# Mutating a minibinder against an AAA family ATPase from Chloroflexota

Target sequence: MDSPLISIVGPCSAGKSELARRLRAVGYRVKEVRQEHSGIPTLWRRFSSPDCLIYLDVDLQSAAQREGLEKPSSWWVEEREVRLVHAREHADLYIDTSALTPAEIFERALEFLDTEVTERNKKFHHRGH

Starting binder: QLLTREEVAERLYEKELRILSRRFPDARVTLEEDENGNLFIRFTPENPEESFSRRIDIPDDIIDFFLEEYNAQ

The two are predicted to dock like this:
């Protein structure tokens, strides 16, 4: 049985790549899905079947500051209100990252995933190794 | 673990999206799927009055080449 697949979605500058890096470093199988660049509403499940979907959100002001911009990108509203809507509605974990550090984001994701992996592993480890 | 042709195509289109989005930051660049399930990029230039959306396809032989490359590792 393959290890669980964790997929991460969210607007640009929400911290997807850094969370993915940290989760991979502790052994999770992780895919970043560029749902924010997709006209396919269900891209996050089109080519993979994630066991867990994490949505990282960020407010407009924080996203602009993280990119060093005075104004939001021209596509910010379309990203959040069109491209990402299906994924946001189906996320297993939602994190508003606007006031969080990368370490705090990681800690929240890890806590959730440790619970989810433990519940799945109860059956998987029933037979022993 | 072998990748499917669809998984390879998704990876190649994601890379092309990043390249085009960085090179043309004011254009609308999105991954799309046609009625037959074929992926493509829709590219819409910044100036709506010059407003041709273009379809950009990665050729099948490029996808097949990288399918072999990724699965040979």
């Amino acid at each position: 049985m393959d290890s669980p697949l964790i997929s991460i979605v969210g607007p640009c500058s929400a911290g997807k790549s850094e969370l993915a890096r940290r989760l991979r470093a502790v052994g999770y199988r992780v895919k970043e899905v560029r749902q924010e660049h997709s006209g396919i509403p269900t891209l996050w499940r089109r080519f993979s079947s994630p066991d867990c979907l994490i949505y990282l959100d960020v407010d407009l002001q924080s996203a602009a500051q993280r990119e060093g911009l005075e104004k939001p990108s021209s596509w910010w509203v379309e990203e959040r209100e069109v491209r990402l809507v299906h994924a946001r509605e189906h996320a297993d974990l939602y994190i508003d990252t606007s006031a969080l550090t990368p370490a705090e984001i990681f800690e929240r994701a890890l806590e959730f995933l440790d619970t989810e992996v433990t519940e799945r592993n109860k059956k998987f480890h029933h037979r022993g190794h | 673990q072998l990748l499917t042709r669809e998984e390879v195509a998704e990876r190649l289109y994601e890379k092309e999206l990043r390249i085009l989005s960085r090179r043309f930051p004011d254009a609308r660049v999105t991954l799309e799927e046609d009625e037959n399930g074929n992926l493509f990029i829709r590219f819409t230039p910044e100036n709506p009055e010059e407003s041709f959306s273009r379809r950009i396809d990665i050729p099948d032989d490029i996808i097949d080449f990288f399918l072999e490359e990724y699965n040979a590792q």

All structures and binding outcomes here are computational predictions, and none has been measured.

## Mutant 1

Q: In the binder's first helix, E6 forms a salt bridge with target R46 and rests against target F47, which binder E7 only grazes. What follows from E to Y at position 6 and E to M at position 7?

A: The modelled interaction gets much weaker, so the starting binder remains the incumbent, the best design so far. No reliable pose emerges. Removing two acids near a positively charged patch may be responsible, but their effects cannot be separated.

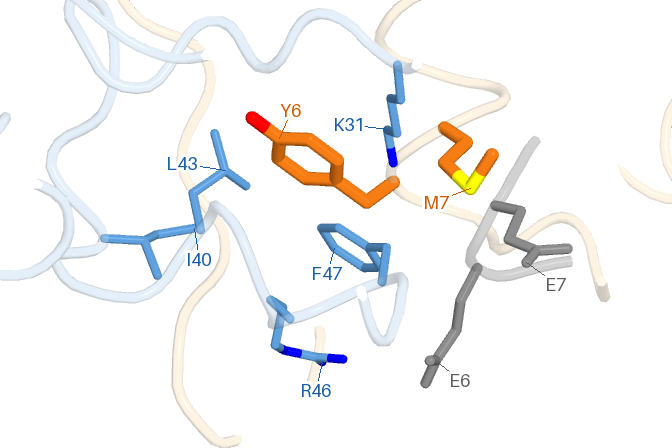
E to Y at 6 and E to M at 7 are overlaid on the earlier pose near target K31, R46 and F47, with old side chains gray, new ones orange and target residues blue. Dashes in these pictures mark polar contacts in a single prediction; a bond that most other predictions lack is treated as absent in the text.

## Mutant 2

Q: On the binder's first strand, R28 lies against target W75, pairs with E78 and sits near the like-charged R83. Binder L39, on the second strand, touches target F47. How do R to K at position 28 and L to V at position 39 fare?

A: Together they are predicted to diminish binding sharply, and the binder's placement becomes uncertain. Both mutations are conservative, and either could be responsible.

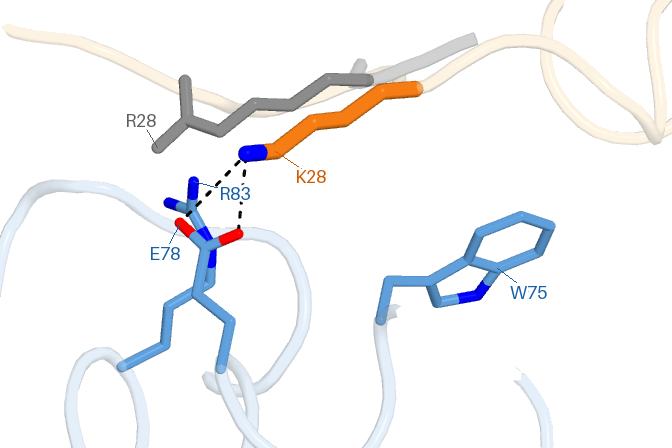
R to K at 28 is shown with target W75, E78 and R83.

## Mutant 3

Q: In a binder loop, P25 brushes target W75 and the backbone of A27 hydrogen-bonds to it. What about P to M at position 25 and A to W at position 27?

A: Predicted binding is essentially unchanged, and the incumbent stays. Binder M25 finds no lasting contact and W27 only skims target W75, while binder L17 now meets target H37. The small gains and losses may cancel.

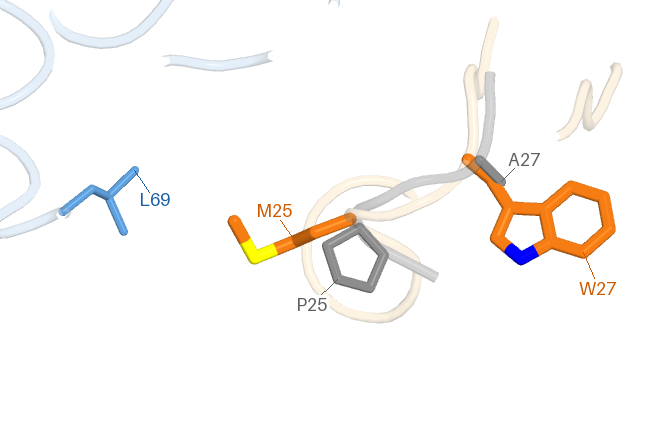
P to M at 25 and A to W at 27 appear with target L69.

## Mutant 4

Q: Binder A27 holds target W75 through a backbone hydrogen bond. What does A to Y at position 27 do alone?

A: It is expected to hurt badly, leaving no dependable pose. Bulk is a poor explanation, since the larger tryptophan is tolerated alongside M25, and the contacts offer no better one.

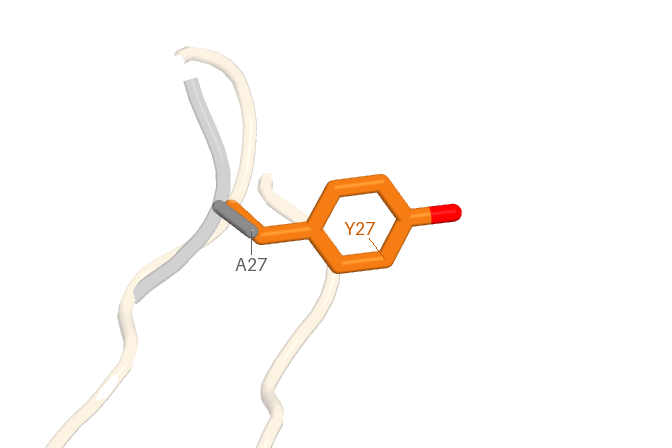
A to Y at 27 is overlaid on the earlier pose, with no target residue near enough to draw.

## Mutant 5

Q: Binder E14, in the first helix, lies against target R34 and forms a salt bridge with it, while binder L39 touches target F47. What comes of E to W at position 14 and L to V at position 39?

A: The modelled interaction gets stronger, and this mutant becomes the incumbent. W14 spreads across target R34, H37 and L43, and V39 still reaches F47. New backbone hydrogen bonds link binder L31 to target S38 and binder G37 to target R46. Binder A27 loses its bond to target W75, and binder L31 leaves target L43. The broad indole ring plausibly repays the lost salt bridge, though this pair cannot assign the credit.

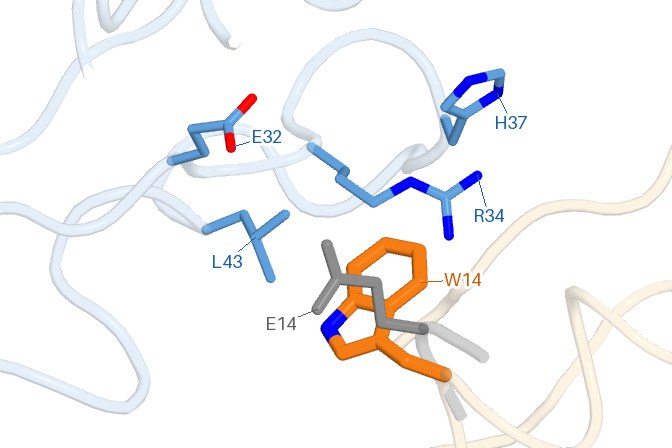
E to W at 14 is shown with target E32, R34, H37 and L43.

## Mutant 6

Q: Binder W14 covers target R34, H37 and L43, whereas I41 on the binder's second strand has no consistent target contact. What is the effect of W to E at position 14 and I to V at position 41?

A: The pair is predicted to diminish binding greatly, with no trustworthy pose. Losing the ring is a likely cause, but trimming I41 could also disturb the binder's own packing.

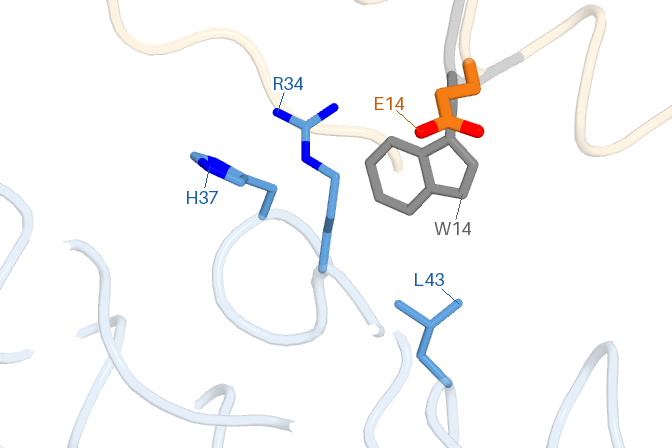
W to E at 14 is overlaid on the earlier pose beside target R34, H37 and L43.

## Mutant 7

Q: Binder E6 pairs with target R46 and touches F47, while F52 on the binder's third strand makes no regular target contact. How do E to R at position 6 and F to P at position 52 fare?

A: These mutations are expected to hurt severely, and the complex cannot be placed reliably. Arginine could repel target R46, and proline, lacking a backbone NH, could disrupt the strand.

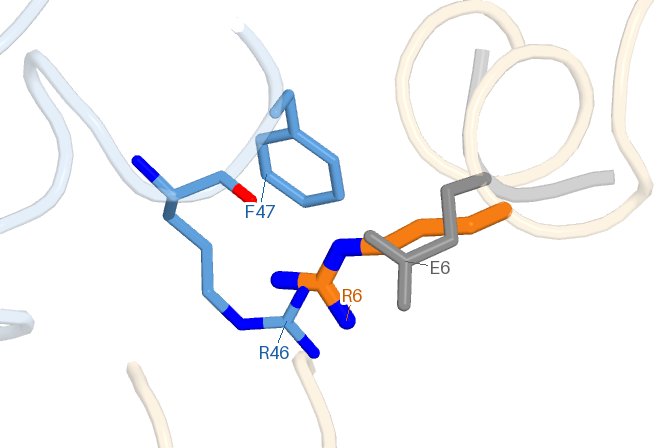
E to R at 6 is overlaid on the earlier pose near target R46 and F47.

## Mutant 8

Q: Binder E6 and E33 both form salt bridges with target R46. E6 also touches target F47, and E33, on the first strand, lies against target I40. What follows from E to Q at position 6 and E to K at position 33?

A: The modelled interaction gets far weaker, and no convincing pose remains. Target R46 loses both acidic partners and is offered a positive charge instead, which probably explains the result.

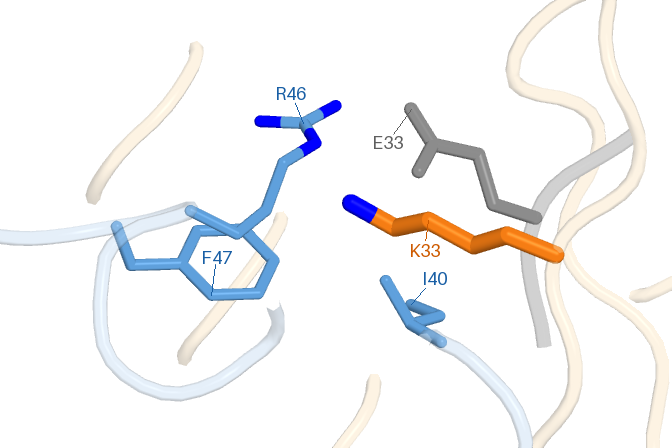
E to K at 33 is overlaid on the earlier pose with target I40, R46 and F47.

## Mutant 9

Q: Binder L17, in the first helix, lightly brushes target R34 and H37. What does L to M at position 17 do?

A: It is expected to make little difference, so L17 stays. M17 just grazes target H37, suggesting that either hydrophobic side chain serves at this edge of the interface.

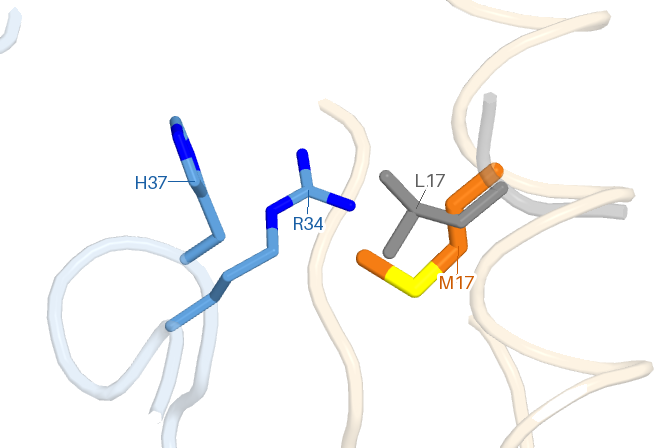
L to M at 17 is shown with target R34 and H37.

## Mutant 10

Q: On the binder's first strand, L31 makes backbone hydrogen bonds with target H37, S38 and G39 and nestles against S38 and I40. What about L to F at position 31?

A: A large drop in binding is predicted. F31 keeps the G39 bond and the I40 contact but loses the bonds to H37 and S38. Binder W14 leaves target L43, and binder T30 trades packing on target H37 for a bond to its backbone. New contacts from binder Q1 to target R29 and binder Y13 to target F47 do not compensate. The rigid ring may push the strand out of alignment with the target loop.

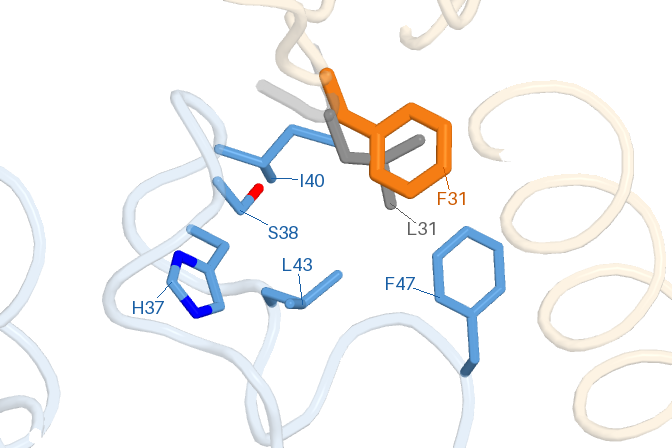
L to F at 31 appears among target H37, S38, I40, L43 and F47.

## Mutant 11

Q: Binder G37, on the second strand, hydrogen-bonds to target R46 through its backbone. What comes of G to Q at position 37?

A: This mutation is predicted to boost binding, and the mutant takes over as incumbent. Q37 only grazes target R46, and binder W14 loses target L43. However, binder Q1 now rests on target D2 and hydrogen-bonds to both the backbone and side chain of S3. The local contacts do not explain the gain; replacing a flexible glycine may subtly change how the binder sits.

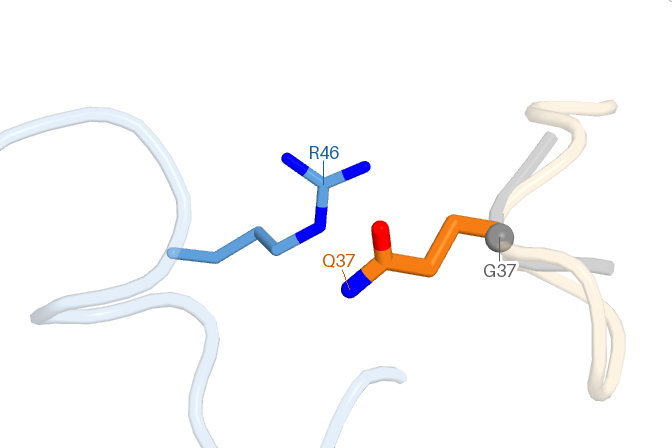
G to Q at 37 is shown with target R46.

## Mutant 12

Q: Binder E10, in the first helix, forms a salt bridge with target K31 and leans on F47. How does E to R at position 10 fare?

A: It is expected to hurt greatly, and no reliable pose is found. This single mutation puts a positive charge opposite target K31, probably turning attraction into repulsion.

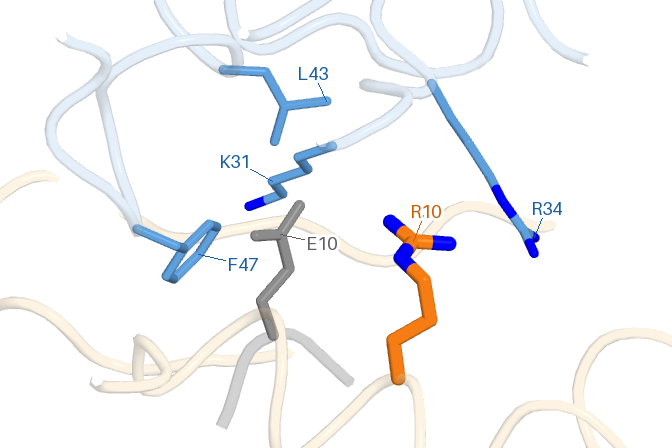
E to R at 10 is overlaid on the earlier pose near target K31, R34, L43 and F47.

## Mutant 13

Q: Binder E6 now touches only target F47, and the backbone of binder L31 bonds to target H37, S38 and G39. What follows from E to Y at position 6 and L to Q at position 31?

A: The modelled interaction gets much weaker, with the pose left unresolved. Glutamine could in principle keep the backbone bonds but may fit this spot less well than leucine. Tyrosine at 6 also appears in mutant 1, so both mutations are suspects.

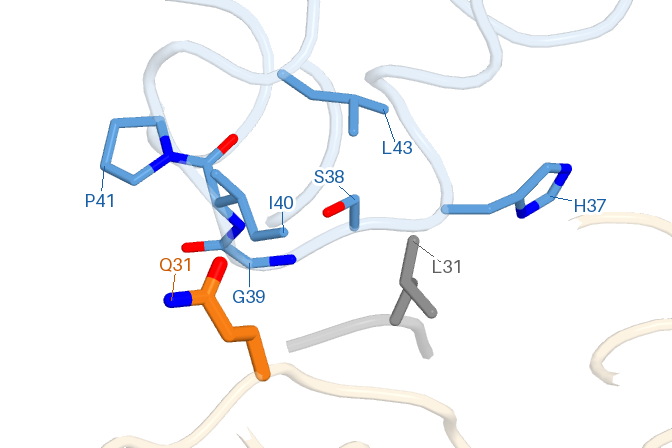
L to Q at 31 is overlaid on the earlier pose beside target H37, S38, G39 and I40.

## Mutant 14

Q: Binder W14 lies on target R34 and H37, and binder Q37 brushes target R46. What is the effect of W to E at position 14 and Q to G at position 37?

A: These reversions are predicted to diminish binding substantially. The pose shifts, E14 touches only target R34, and binder Q1 loses target D2 and S3, although G37 regains its bond to target R46. Only V39 now differs from the starting binder, so it evidently cannot sustain the predicted gains alone.

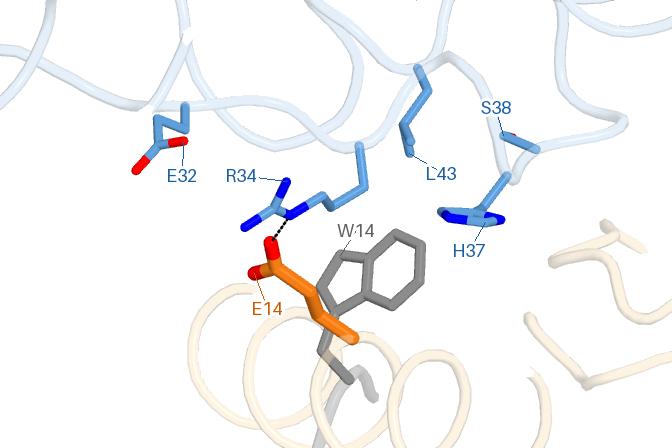
W to E at 14 is shown with target R34, H37, S38 and L43.

## Mutant 15

Q: Binder R28 now simply rests against target W75. What does R to Q at position 28 do?

A: The modelled interaction holds about level, and the incumbent keeps R28. Q28 still touches target W75 and adds a hydrogen bond to R83, while binder Q1 loses its bond to the backbone of target S3. A positive charge seems unnecessary here, which makes charge an unlikely explanation for mutant 2.

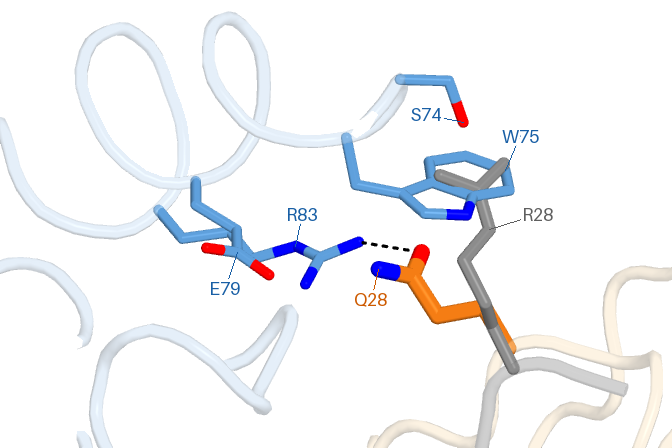
R to Q at 28 appears with target S74, W75, E79 and R83.

## Mutant 16

Q: In the incumbent, binder E7 forms a salt bridge with target R29, shares a backbone hydrogen bond with F47 and touches S48. What about E to D at position 7?

A: Little change in binding is predicted, so E7 is retained. D7 pairs with target K31 instead, binder R28 gains contact with target R83, and binder Q1 stops packing against target D2 and S3. With two basic target residues nearby, either acid can apparently find a partner.

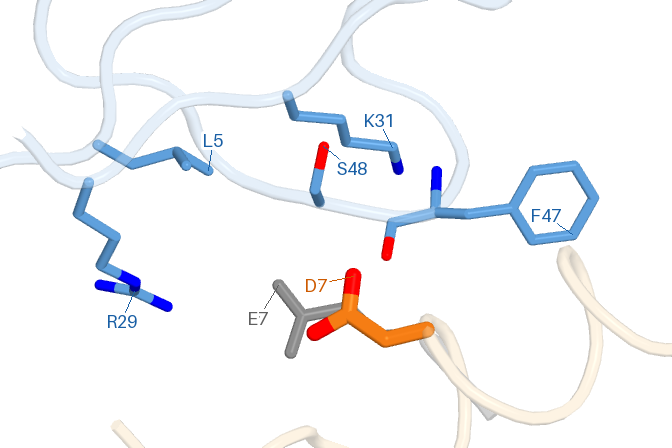
E to D at 7 is shown with target R29, K31, F47 and S48.

## Mutant 17

Q: Binder E7 engages target R29, F47 and S48. What comes of E to R at position 7?

A: The modelled interaction gets far weaker. R7 merely skims target F47, and binder Q1 lets go of target D2 and S3. Binder W14 regains target L43 and the backbone of binder Q37 bonds to target R46, but these do not compensate. Given that aspartate is tolerated, charge probably matters more here than length.

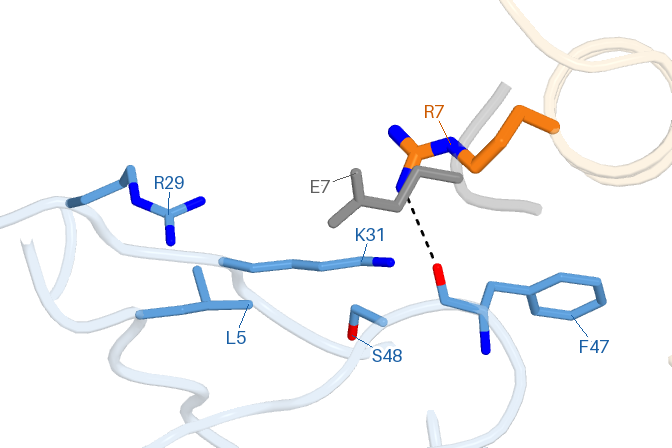
R replaces E at 7 beside target R29, K31, F47 and S48.

## Mutant 18

Q: Binder E33 lies against target I40 and R46 and forms a salt bridge with R46. How does E to M at position 33 fare?

A: It is expected to hurt considerably. M33 keeps only target I40, and binder Q1 loses target D2 and S3. Binder W14, L31 and Q37 add contacts with target L43, S38 and R46, respectively. Methionine preserves some packing but has no charge, so the salt bridge is probably the important loss.

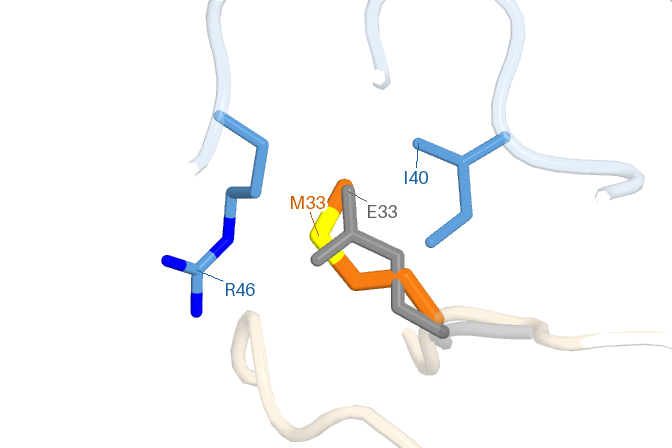
E to M at 33 is shown with target I40 and R46.

## Mutant 19

Q: Binder T30, on the first strand, sits against target H37. What follows from T to Q at position 30?

A: The mutation is predicted to diminish binding steeply. Q30 leaves target H37 to hydrogen-bond with R83. Binder Q37 gains a backbone bond to target R46, while binder Q1 loses target D2 and S3. Threonine is compact and favors strands, so it may hold this segment against the target loop better.

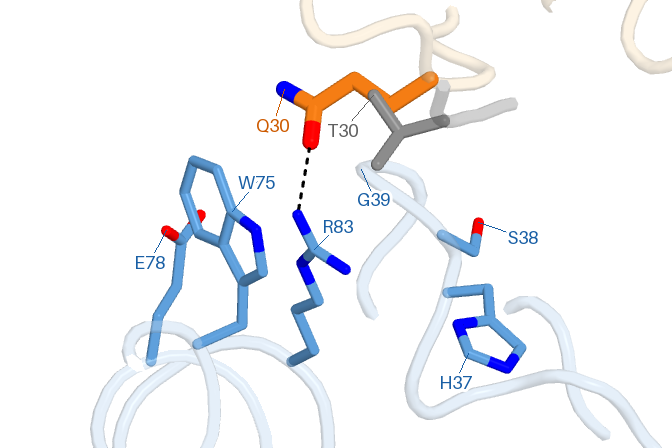
T to Q at 30 appears with target H37, S38, G39, W75 and R83.

## What this target wants

The best design overall is mutant 11, which carries E to W at position 14, G to Q at position 37 and L to V at position 39. Its pose is confidently modelled, and its predicted binding is far stronger than the starting binder's.

Final binder: QLLTREEVAERLYWKELRILSRRFPDARVTLEEDENQNVFIRFTPENPEESFSRRIDIPDDIIDFFLEEYNAQ

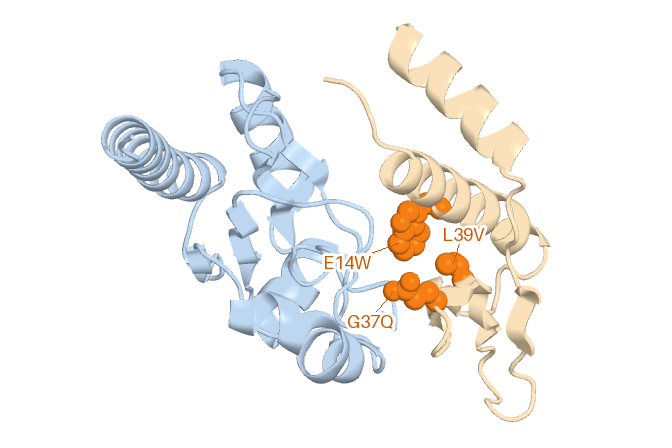
The final complex shows the target in pale blue and the binder in pale orange, with side chains that differ from the start as orange spheres.

The predictions favor acids facing the target's basic residues: binder E10 opposite target K31, binder E33 opposite target R46, and E or D at binder position 7 near target R29 and K31. Binder E6 and Y13 join E10 around target F47. E6 seems worth keeping, though it is only ever mutated alongside another residue.

They also favor a broad aromatic ring, binder W14, over target R34 and H37. Along the target loop from H37 to G39, compact T30 and aliphatic L31 appear to position the binder's strand for backbone hydrogen bonding. Glutamine is preferred to glycine at binder position 37, probably for indirect reasons, while positions 17 and 28 accept methionine and glutamine, respectively.

The modelled outcomes argue against positive charge at binder positions 7 and 10, removing the acid at 33, phenylalanine at 31, glutamine at 30 and, in the starting binder, tyrosine at 27. New contacts elsewhere do not make up for disturbing the central salt bridges or backbone bonds in these predictions.